Scientist: A lysine on a target loop stands out at this site, with aromatic, aliphatic and acidic antibody side chains gathered around it. The target is a bacterial secondary thiamine-phosphate synthase enzyme, and the binder is an antibody Fv, numbered sequentially along each chain.

Target: MEYLLKTKQEQEFIDITALVRETVRKNNVKDGMAVIFIPHTTAGVTINENADPDVVEDILAGLNKAFPRQNGYLHIEGNSHAHIKASLMGSSCNVIIENRELKLGTWQGIYFCEFDGPRNRKVYIKVFRYI

Starting design: VH: EVKLEESGGGLVQPGGSMKLSCAASGFTFKSREMDWVRQSPEKGLEWVAEIDDPESGGAIHYAESVKGRFTVSRDDSKSSVYLQMNSLRAEDTGIYYCSGANELYWGQGTLVTVSA VL: QVVLTQSPGIMSASPGEKVTITCSASSSVFNFYWFQQKPGTSPKLWIYSTSKLASGVPARFRGSGSGTSYSLTISRMEAEDAATYYCQQLQSYPLTFGGGTKLEIK

The predicted pose of the binder on its target:
Amino acid sequence: MEYLLKTKQEQEFIDITALVRETVRKNNVKDGMAVIFIPHTTAGVTINENADPDVVEDILAGLNKAFPRQNGYLHIEGNSHAHIKASLMGSSCNVIIENRELKLGTWQGIYFCEFDGPRNRKVYIKVFRYI
Amino acid sequence: EVKLEESGGGLVQPGGSMKLSCAASGFTFKSREMDWVRQSPEKGLEWVAEIDDPESGGAIHYAESVKGRFTVSRDDSKSSVYLQMNSLRAEDTGIYYCSGANELYWGQGTLVTVSA
Amino acid sequence: QVVLTQSPGIMSASPGEKVTITCSASSSVFNFYWFQQKPGTSPKLWIYSTSKLASGVPARFRGSGSGTSYSLTISRMEAEDAATYYCQQLQSYPLTFGGGTKLEIK
């Protein structure tokens, strides 16, 4: 399934855990795997704490310190920091489905990570059932 | 300062054609999607069309009510987006807004009146 | 298509009153958006991603909700808050708006 995310900030994390759960429900999968793929070079996906919003703020602050917008980069578009940050998050993640539930830890959520917004972004969620 | 300025509205007869333009400044136009949204007393705000930036693949979407009659386009060298409206109907009457960067920015609107 | 139904269509509030405007969706949506429009002006993004305030929006505004039920709340009404408010979903094409809620000051 392909989903549209319309981002509103230059950098933001969007908790898509509910979207992944809904996709699993719609496909009626008891046991299997959900694959989340981000088809963008300046956005990514990661699994991290979604209970305390300060965690996301601290992640962005740390990434901005390590990879500032200006740093003598060669890319003419001027967004090399976003390409680096997206590469560090990764473009996909896999989550085990068991008894119709995502096998996430208590504090884990699935984040879409925007580094060069606001933009229209795609998220692919494929659900595979065990035979 | 972000500015979106629509032009090209006016009075047109049913079945006629009209082209709207929107000039943008103050943001990186070529890397942002642009939308047309219209407003009438009967329907309120109604999304009309969207054109994505070329780097994102340039996808185009239309509201069902205008599909086949309206064509959205963009010229990134002029930082402009256009709406070609054909086979106009009375229900197309309204204020047409140009909107960009996922509806973060809005123009002031241009009035289109379709009347015999 | 996802149909959005706003309630109420028109309401009045005195300065300092709490205001709640609701929007219901015909099917579950992931995120929700609100716009403010004053007479003779274009709409302005007011709340995005259900609960995040757009730049320049006063802290007395709050967005909340999930699934098919969403709301915009003003903790203390001020005269400048008199406007029409529209909800919007951006999850699927066609993108759709609610019918609007005209909020008047007493």
């Amino acid at each position: 399934m392909e989903y549209l995310l319309k981002t509103k900030q230059e950098q933001e994390f969007i908790d898509i855990t509910a979207l992944v759960r809904e996709t699993v429900r719609k496909n009626n999968v008891k046991d299997g795997m959900a694959v989340i793929f981000i088809p963008h070079t300046t956005a990514g996906v990661t699994i991290n704490e979604n209970a305390d919003p300060d965690v996301v703020e601290d992640i962005l602050a740390g990434l901005n310190k390590a990879f500032p917008r200006q740093n003598g980069y060669l890319h003419i578009e001027g967004n090399s920091h976003a390409h680096i940050k997206a590469s560090l998050m990764g473009s996909s993640c896999n989550v085990i489905i068991e008894n119709r539930e995502l096998k996430l830890g208590t504090w884990q959520g699935i984040y879409f990570c925007e580094f060069d917004g606001p933009r229209n972004r795609k998220v692919y969620i494929k659900v595979f059932r065990y035979i | 300062e972000v500015k979106l300025e629509e032009s090209g509205g006016g009075l047109v007869q049913p079945g006629g054609s009209m082209k709207l333009s929107c000039a943008a400044s103050g943001f990186t136009f070529k890397s942002r999607e642009m939308d047309w949204v219209r407003q009438s007393p009967e329907k309120g705000l109604e999304w009309v069309a969207e054109i994505d930036d070329p780097e994102s693949g340039g996808a185009i979407h239309y509201a069902e009510s205008v599909k086949g009659r309206f064509t959205v386009s963009r010229d990134d060298s002029k930082s402009s987006v256009y709406l070609q409206m054909n086979s106009l109907r009375a229900e197309d009457t309204g204020i047409y807004y140009c909107s960009g960067a996922n509806e973060l920015y809005w123009g002031q609107g241009t009035l289109v009146t379709v009347s015999a | 298509q996802v149909v959005l139904t706003q309630s109420p269509g028109i309401m009045s509030a005195s300065p300092g009153e709490k205001v709640t405007i609701t929007c219901s969706a015909s099917s579950s949506v992931f995120n929700f958006y609100w716009f403010q429009q004053k007479p003779g002006t274009s709409p302005k993004l007011w709340i995005y991603s259900t609960s995040k305030l757009a730049s320049g929006v006063p802290a007395r505004f709050r967005g909340s909700g999930s699934g098919t039920s969403y709301s915009l709340t003003i903790s203390r009404m001020e005269a400048e808050d008199a406007a029409t408010y529209y909800c919007q979903q951006l999850q699927s094409y066609p993108l759709t708006f609610g019918g609007g809620t005209k909020l008047e000051i007493k």

How is each mutation judged?

Colleague: Against the running best. Nothing is measured in a lab: the structures are predicted, and every effect is called from the same calculation.

Scientist: What does VH D53E do? The aspartate forms a salt bridge with target R119.

Colleague: Computed binding is about level, so the starting design stays. Glutamate keeps the bridge, although VH S56 loses its hydrogen bond to that arginine. Charge probably matters more here than length.

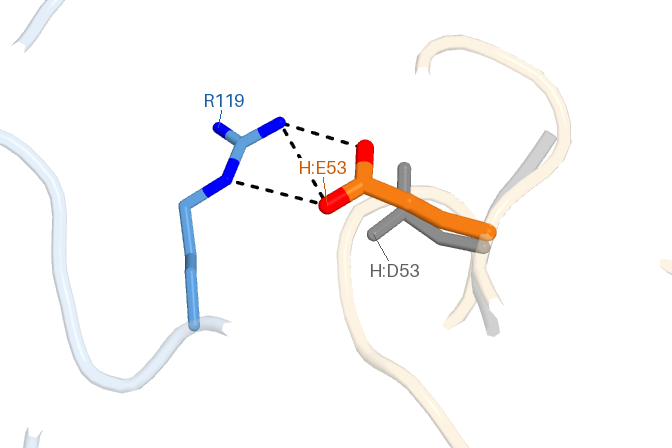
VH D53E beside target R119, with the old side chain gray, the new one orange and the target blue. In every panel, a dashed line is a polar contact in that particular model; the discussion ignores those that don't recur across predictions.

Scientist: And VH N102Y? This CDR-H3 asparagine lies against target K6 and K8, hydrogen-bonds to the backbone of target T7 and R119, and bonds to K8 through its own backbone.

Colleague: The calculation strongly disfavors it. No reliable binding arrangement emerges, so I can only infer that the ring cannot reproduce the small amide's fit and hydrogen bonds.

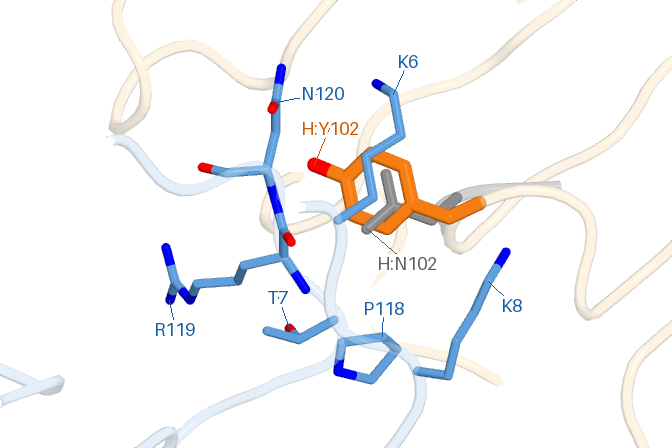
VH N102Y among target K6, T7, K8, P118, R119 and N120.

Scientist: VL K52, in CDR-L2, only grazes target E12 and F13. What about VL K52Y?

Colleague: The predicted effect is negative. Tyrosine finds no lasting contact with the target. With so little contact to lose, the cause is unclear.

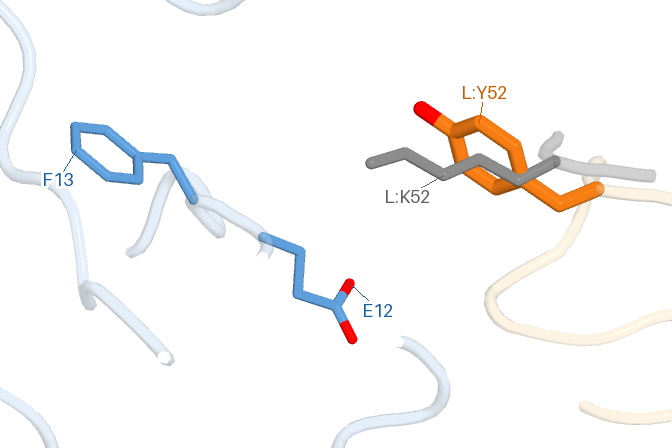
VL K52Y near target E12 and F13.

Scientist: VH E103R reverses a charge in CDR-H3, where the glutamate pairs with target K8. What happens?

Colleague: Computed binding goes down sharply, and the model cannot place the antibody with confidence. The likely cause is that a salt bridge gives way to repulsion between positive charges.

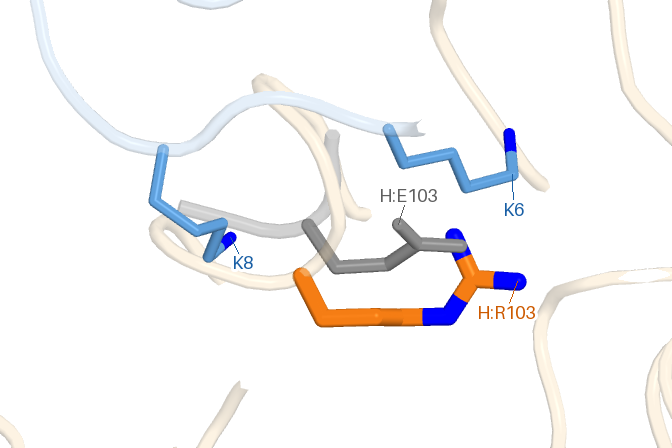
VH E103R with target K6 and K8.

Scientist: Next door, VH L104 just brushes target P118. How does VH L104P fare?

Colleague: It is disfavored by the calculation. Proline has no stable target contact. VL Y33 gains a hydrogen bond to the backbone of target K6, but VH N102 loses its packing and backbone hydrogen bond with target K8. Proline's constrained backbone may reshape the loop.

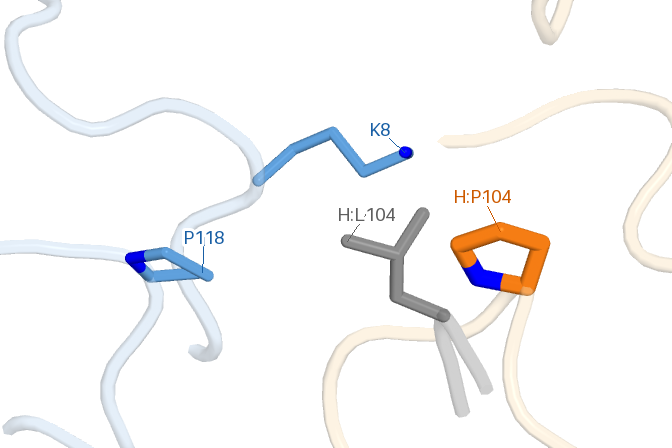
VH L104P with target K8 and P118.

Scientist: What about VH N102D, at the asparagine that bonds to the backbone of target T7 and R119?

Colleague: The predicted effect is strongly negative, with no dependable model of the complex. Aspartate is nearly the same size, but its charged side chain cannot donate hydrogen bonds. Together with the tyrosine result, that suggests the position needs the amide's chemistry as well as its shape.

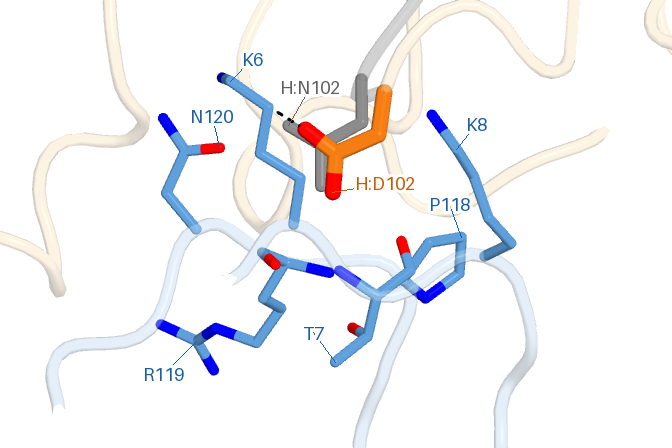
VH N102D amid target K6 through K8 and P118 through N120.

Scientist: In CDR-L1, VL Y33 rests against target K8. What comes of VL Y33R?

Colleague: Computed binding goes down, and the starting design remains the running best. Arginine gives up that packing and only skims target K6. A ring probably suits the lysine's hydrocarbon stem better than another positive charge does.

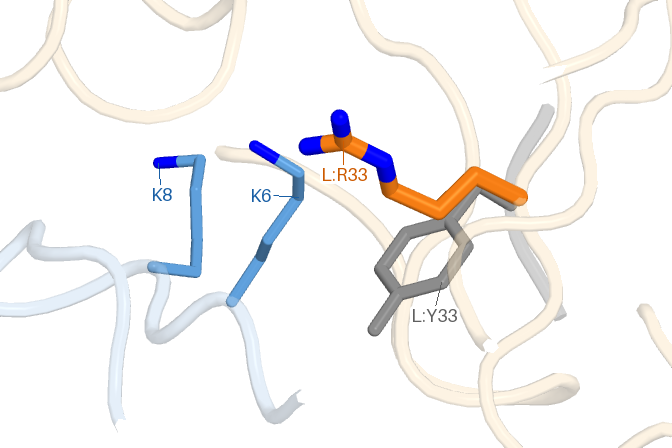
VL Y33R beside target K6 and K8.

Scientist: The next step is VH L104V, again replacing the leucine in light contact with target P118. How does it compare?

Colleague: It is favored by the calculation and becomes the running best. Valine settles against both target K8 and P118. Its shorter, branched side chain seems to fit this space without proline's backbone constraint.

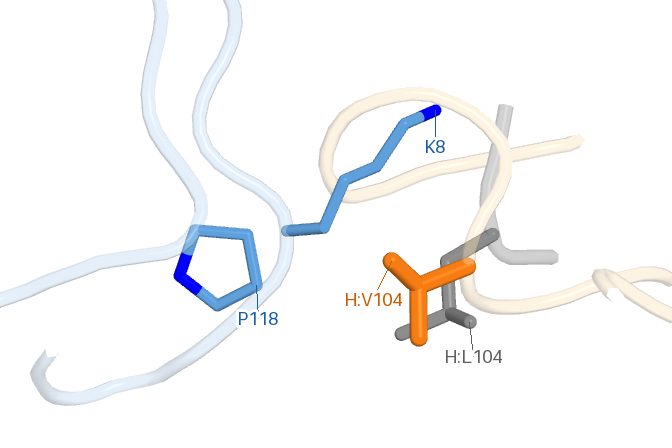
VH L104V alongside target K8 and P118.

Scientist: And VL L90E? That CDR-L3 leucine leans on target K6.

Colleague: Computed binding goes up, so this mutation is carried forward with VH L104V. Glutamate still lies against target K6 and adds a salt bridge with target K8. Its stem apparently does the leucine's job while its tip complements a nearby charge.

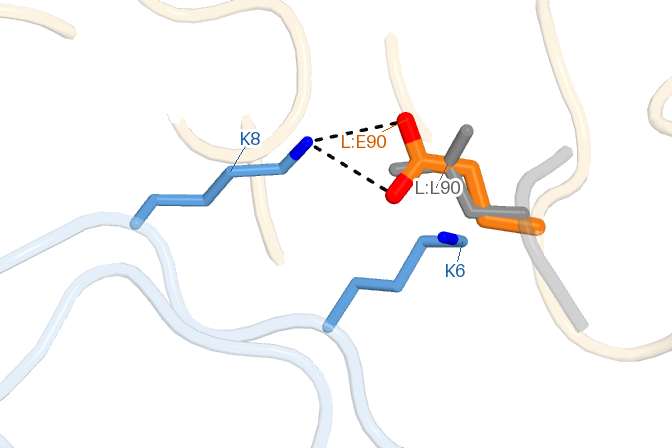
VL L90E with target K6 and K8.

Scientist: VL L95, in the same loop, also sits against target K6. What does VL L95I do?

Colleague: The predicted effect is neutral, and leucine stays. Isoleucine makes only faint contact with that lysine, which suggests that tight packing here contributes little.

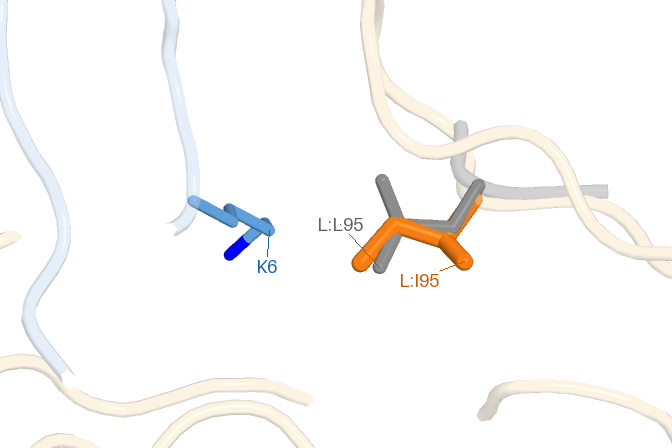
VL L95I next to target K6.

Scientist: VL Y33W swaps the ring against target K8 for a larger one. What is the result?

Colleague: The calculation disfavors it. Tryptophan still lies against that lysine, so the contacts do not explain the loss. Since arginine also falls short, tyrosine's particular size and shape may matter.

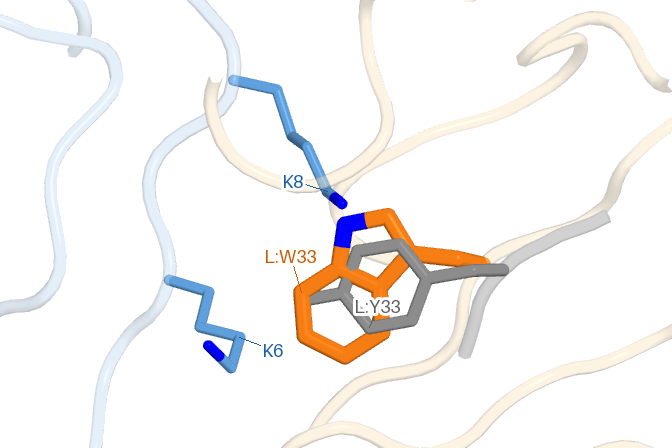
VL Y33W near target K6 and K8.

Scientist: In CDR-H1, VH E33 rests on target N120. What about VH E33P?

Colleague: The predicted effect is positive, and the mutation joins the running best. Proline keeps that contact. VH R32 gains a hydrogen bond to the backbone of target D116, and VH N102 gains bonds to target K6 and N120, while the VH S31 backbone loses its bond to target R119. Proline may steady the loop, or removing glutamate may let its neighbors settle better.

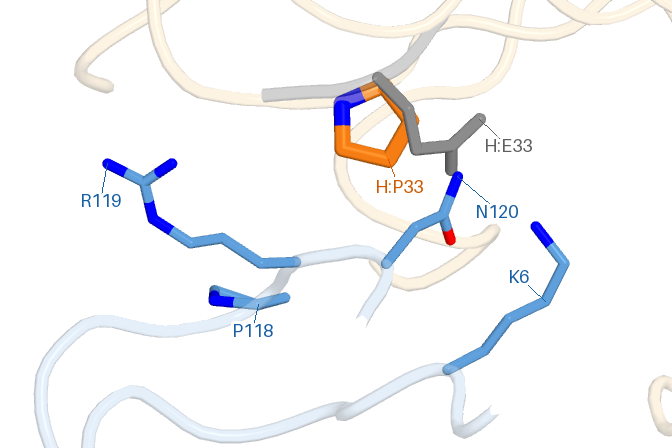
VH E33P with target K6, P118, R119 and N120.

Scientist: VH S31 hardly reaches target P118 and R119. How does VH S31A compare?

Colleague: Computed binding is essentially unchanged, so serine is kept. Alanine is just as peripheral, although VH R32 loses its hydrogen bond to the backbone of target P118. The serine hydroxyl appears dispensable.

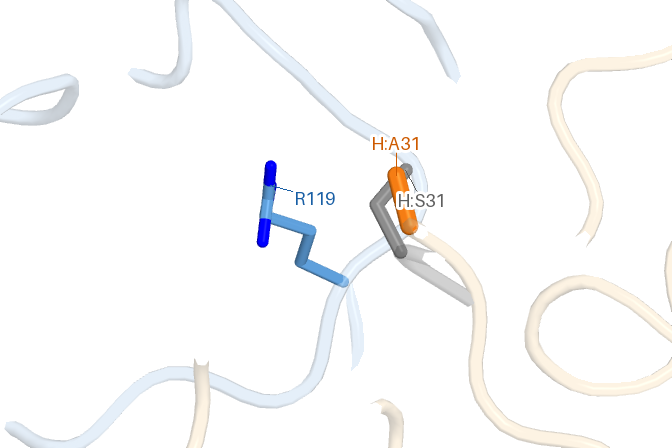
VH S31A near target R119.

Scientist: And VH S56N? In the running best, this CDR-H2 serine only grazes target R119.

Colleague: The calculation has no clear preference, and the running best stands. Asparagine adds a hydrogen bond to the backbone of target N120, perhaps offset by the cost of shedding bound water.

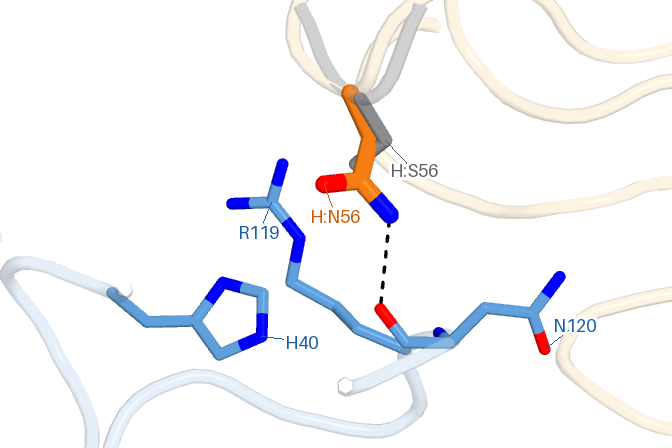
VH S56N with target H40, R119 and N120.

Scientist: VH N102 now hydrogen-bonds to target K6 and N120, on top of its original contacts. What does VH N102W do?

Colleague: Computed binding goes down steeply. Tryptophan keeps only the packing against target K8, and VL Y93 loses its packing against target K6. As with tyrosine and aspartate, the likely problem is losing a compact amide that both donates and accepts hydrogen bonds.

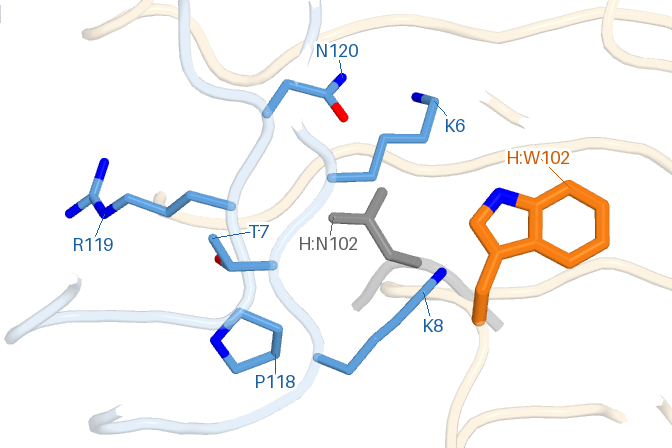
VH N102W among target K6, T7, K8, P118, R119 and N120.

Scientist: Which design comes out best overall?

Colleague: The one carrying VH E33P + VH L104V + VL L90E. The calculation strongly favors it over the start, and its interface is predicted with confidence.

Final design: VH: EVKLEESGGGLVQPGGSMKLSCAASGFTFKSRPMDWVRQSPEKGLEWVAEIDDPESGGAIHYAESVKGRFTVSRDDSKSSVYLQMNSLRAEDTGIYYCSGANEVYWGQGTLVTVSA VL: QVVLTQSPGIMSASPGEKVTITCSASSSVFNFYWFQQKPGTSPKLWIYSTSKLASGVPARFRGSGSGTSYSLTISRMEAEDAATYYCQQEQSYPLTFGGGTKLEIK

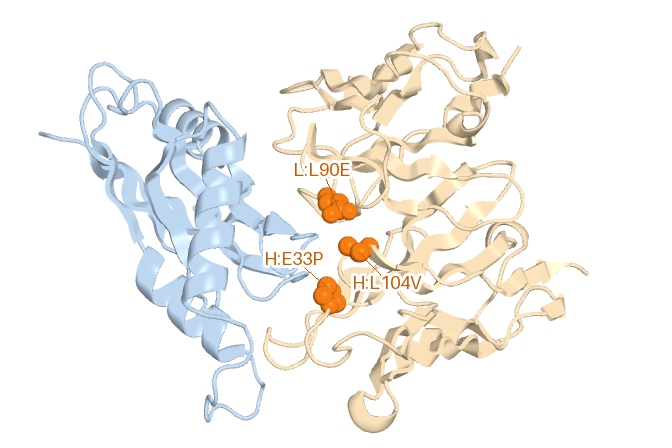
The whole final complex, with the target pale blue, the binder pale orange and the side chains of VH E33P + VH L104V + VL L90E as orange spheres.

Scientist: So what does this target want from a binder?

Colleague: The predictions favor acids at the tips of its basic side chains and snug packing along the lysine stems. Target K8 pairs with VH E103 and VL E90, surrounded by VL Y33, VL L45, VL Y48 and a compact valine at VH 104. Target K6 pairs with VH E50, and target R119 accepts either acid at VH 53.

They also favor asparagine at VH 102, linking the target's K6 to K8 stretch with its R119 and N120, and proline at VH 33. VH R32 bonds to the target backbone from D116 to P118, while VL F30 covers hydrophobic target L5, I14, I16 and L19, though no step tests either residue.

Computed binding suffers with large rings or an acid at VH 102, arginine at VH 103, arginine or tryptophan at VL 33, proline at VH 104, and tyrosine at VL 52. Modest swaps at VH 31, VH 56 and VL 95 make little predicted difference.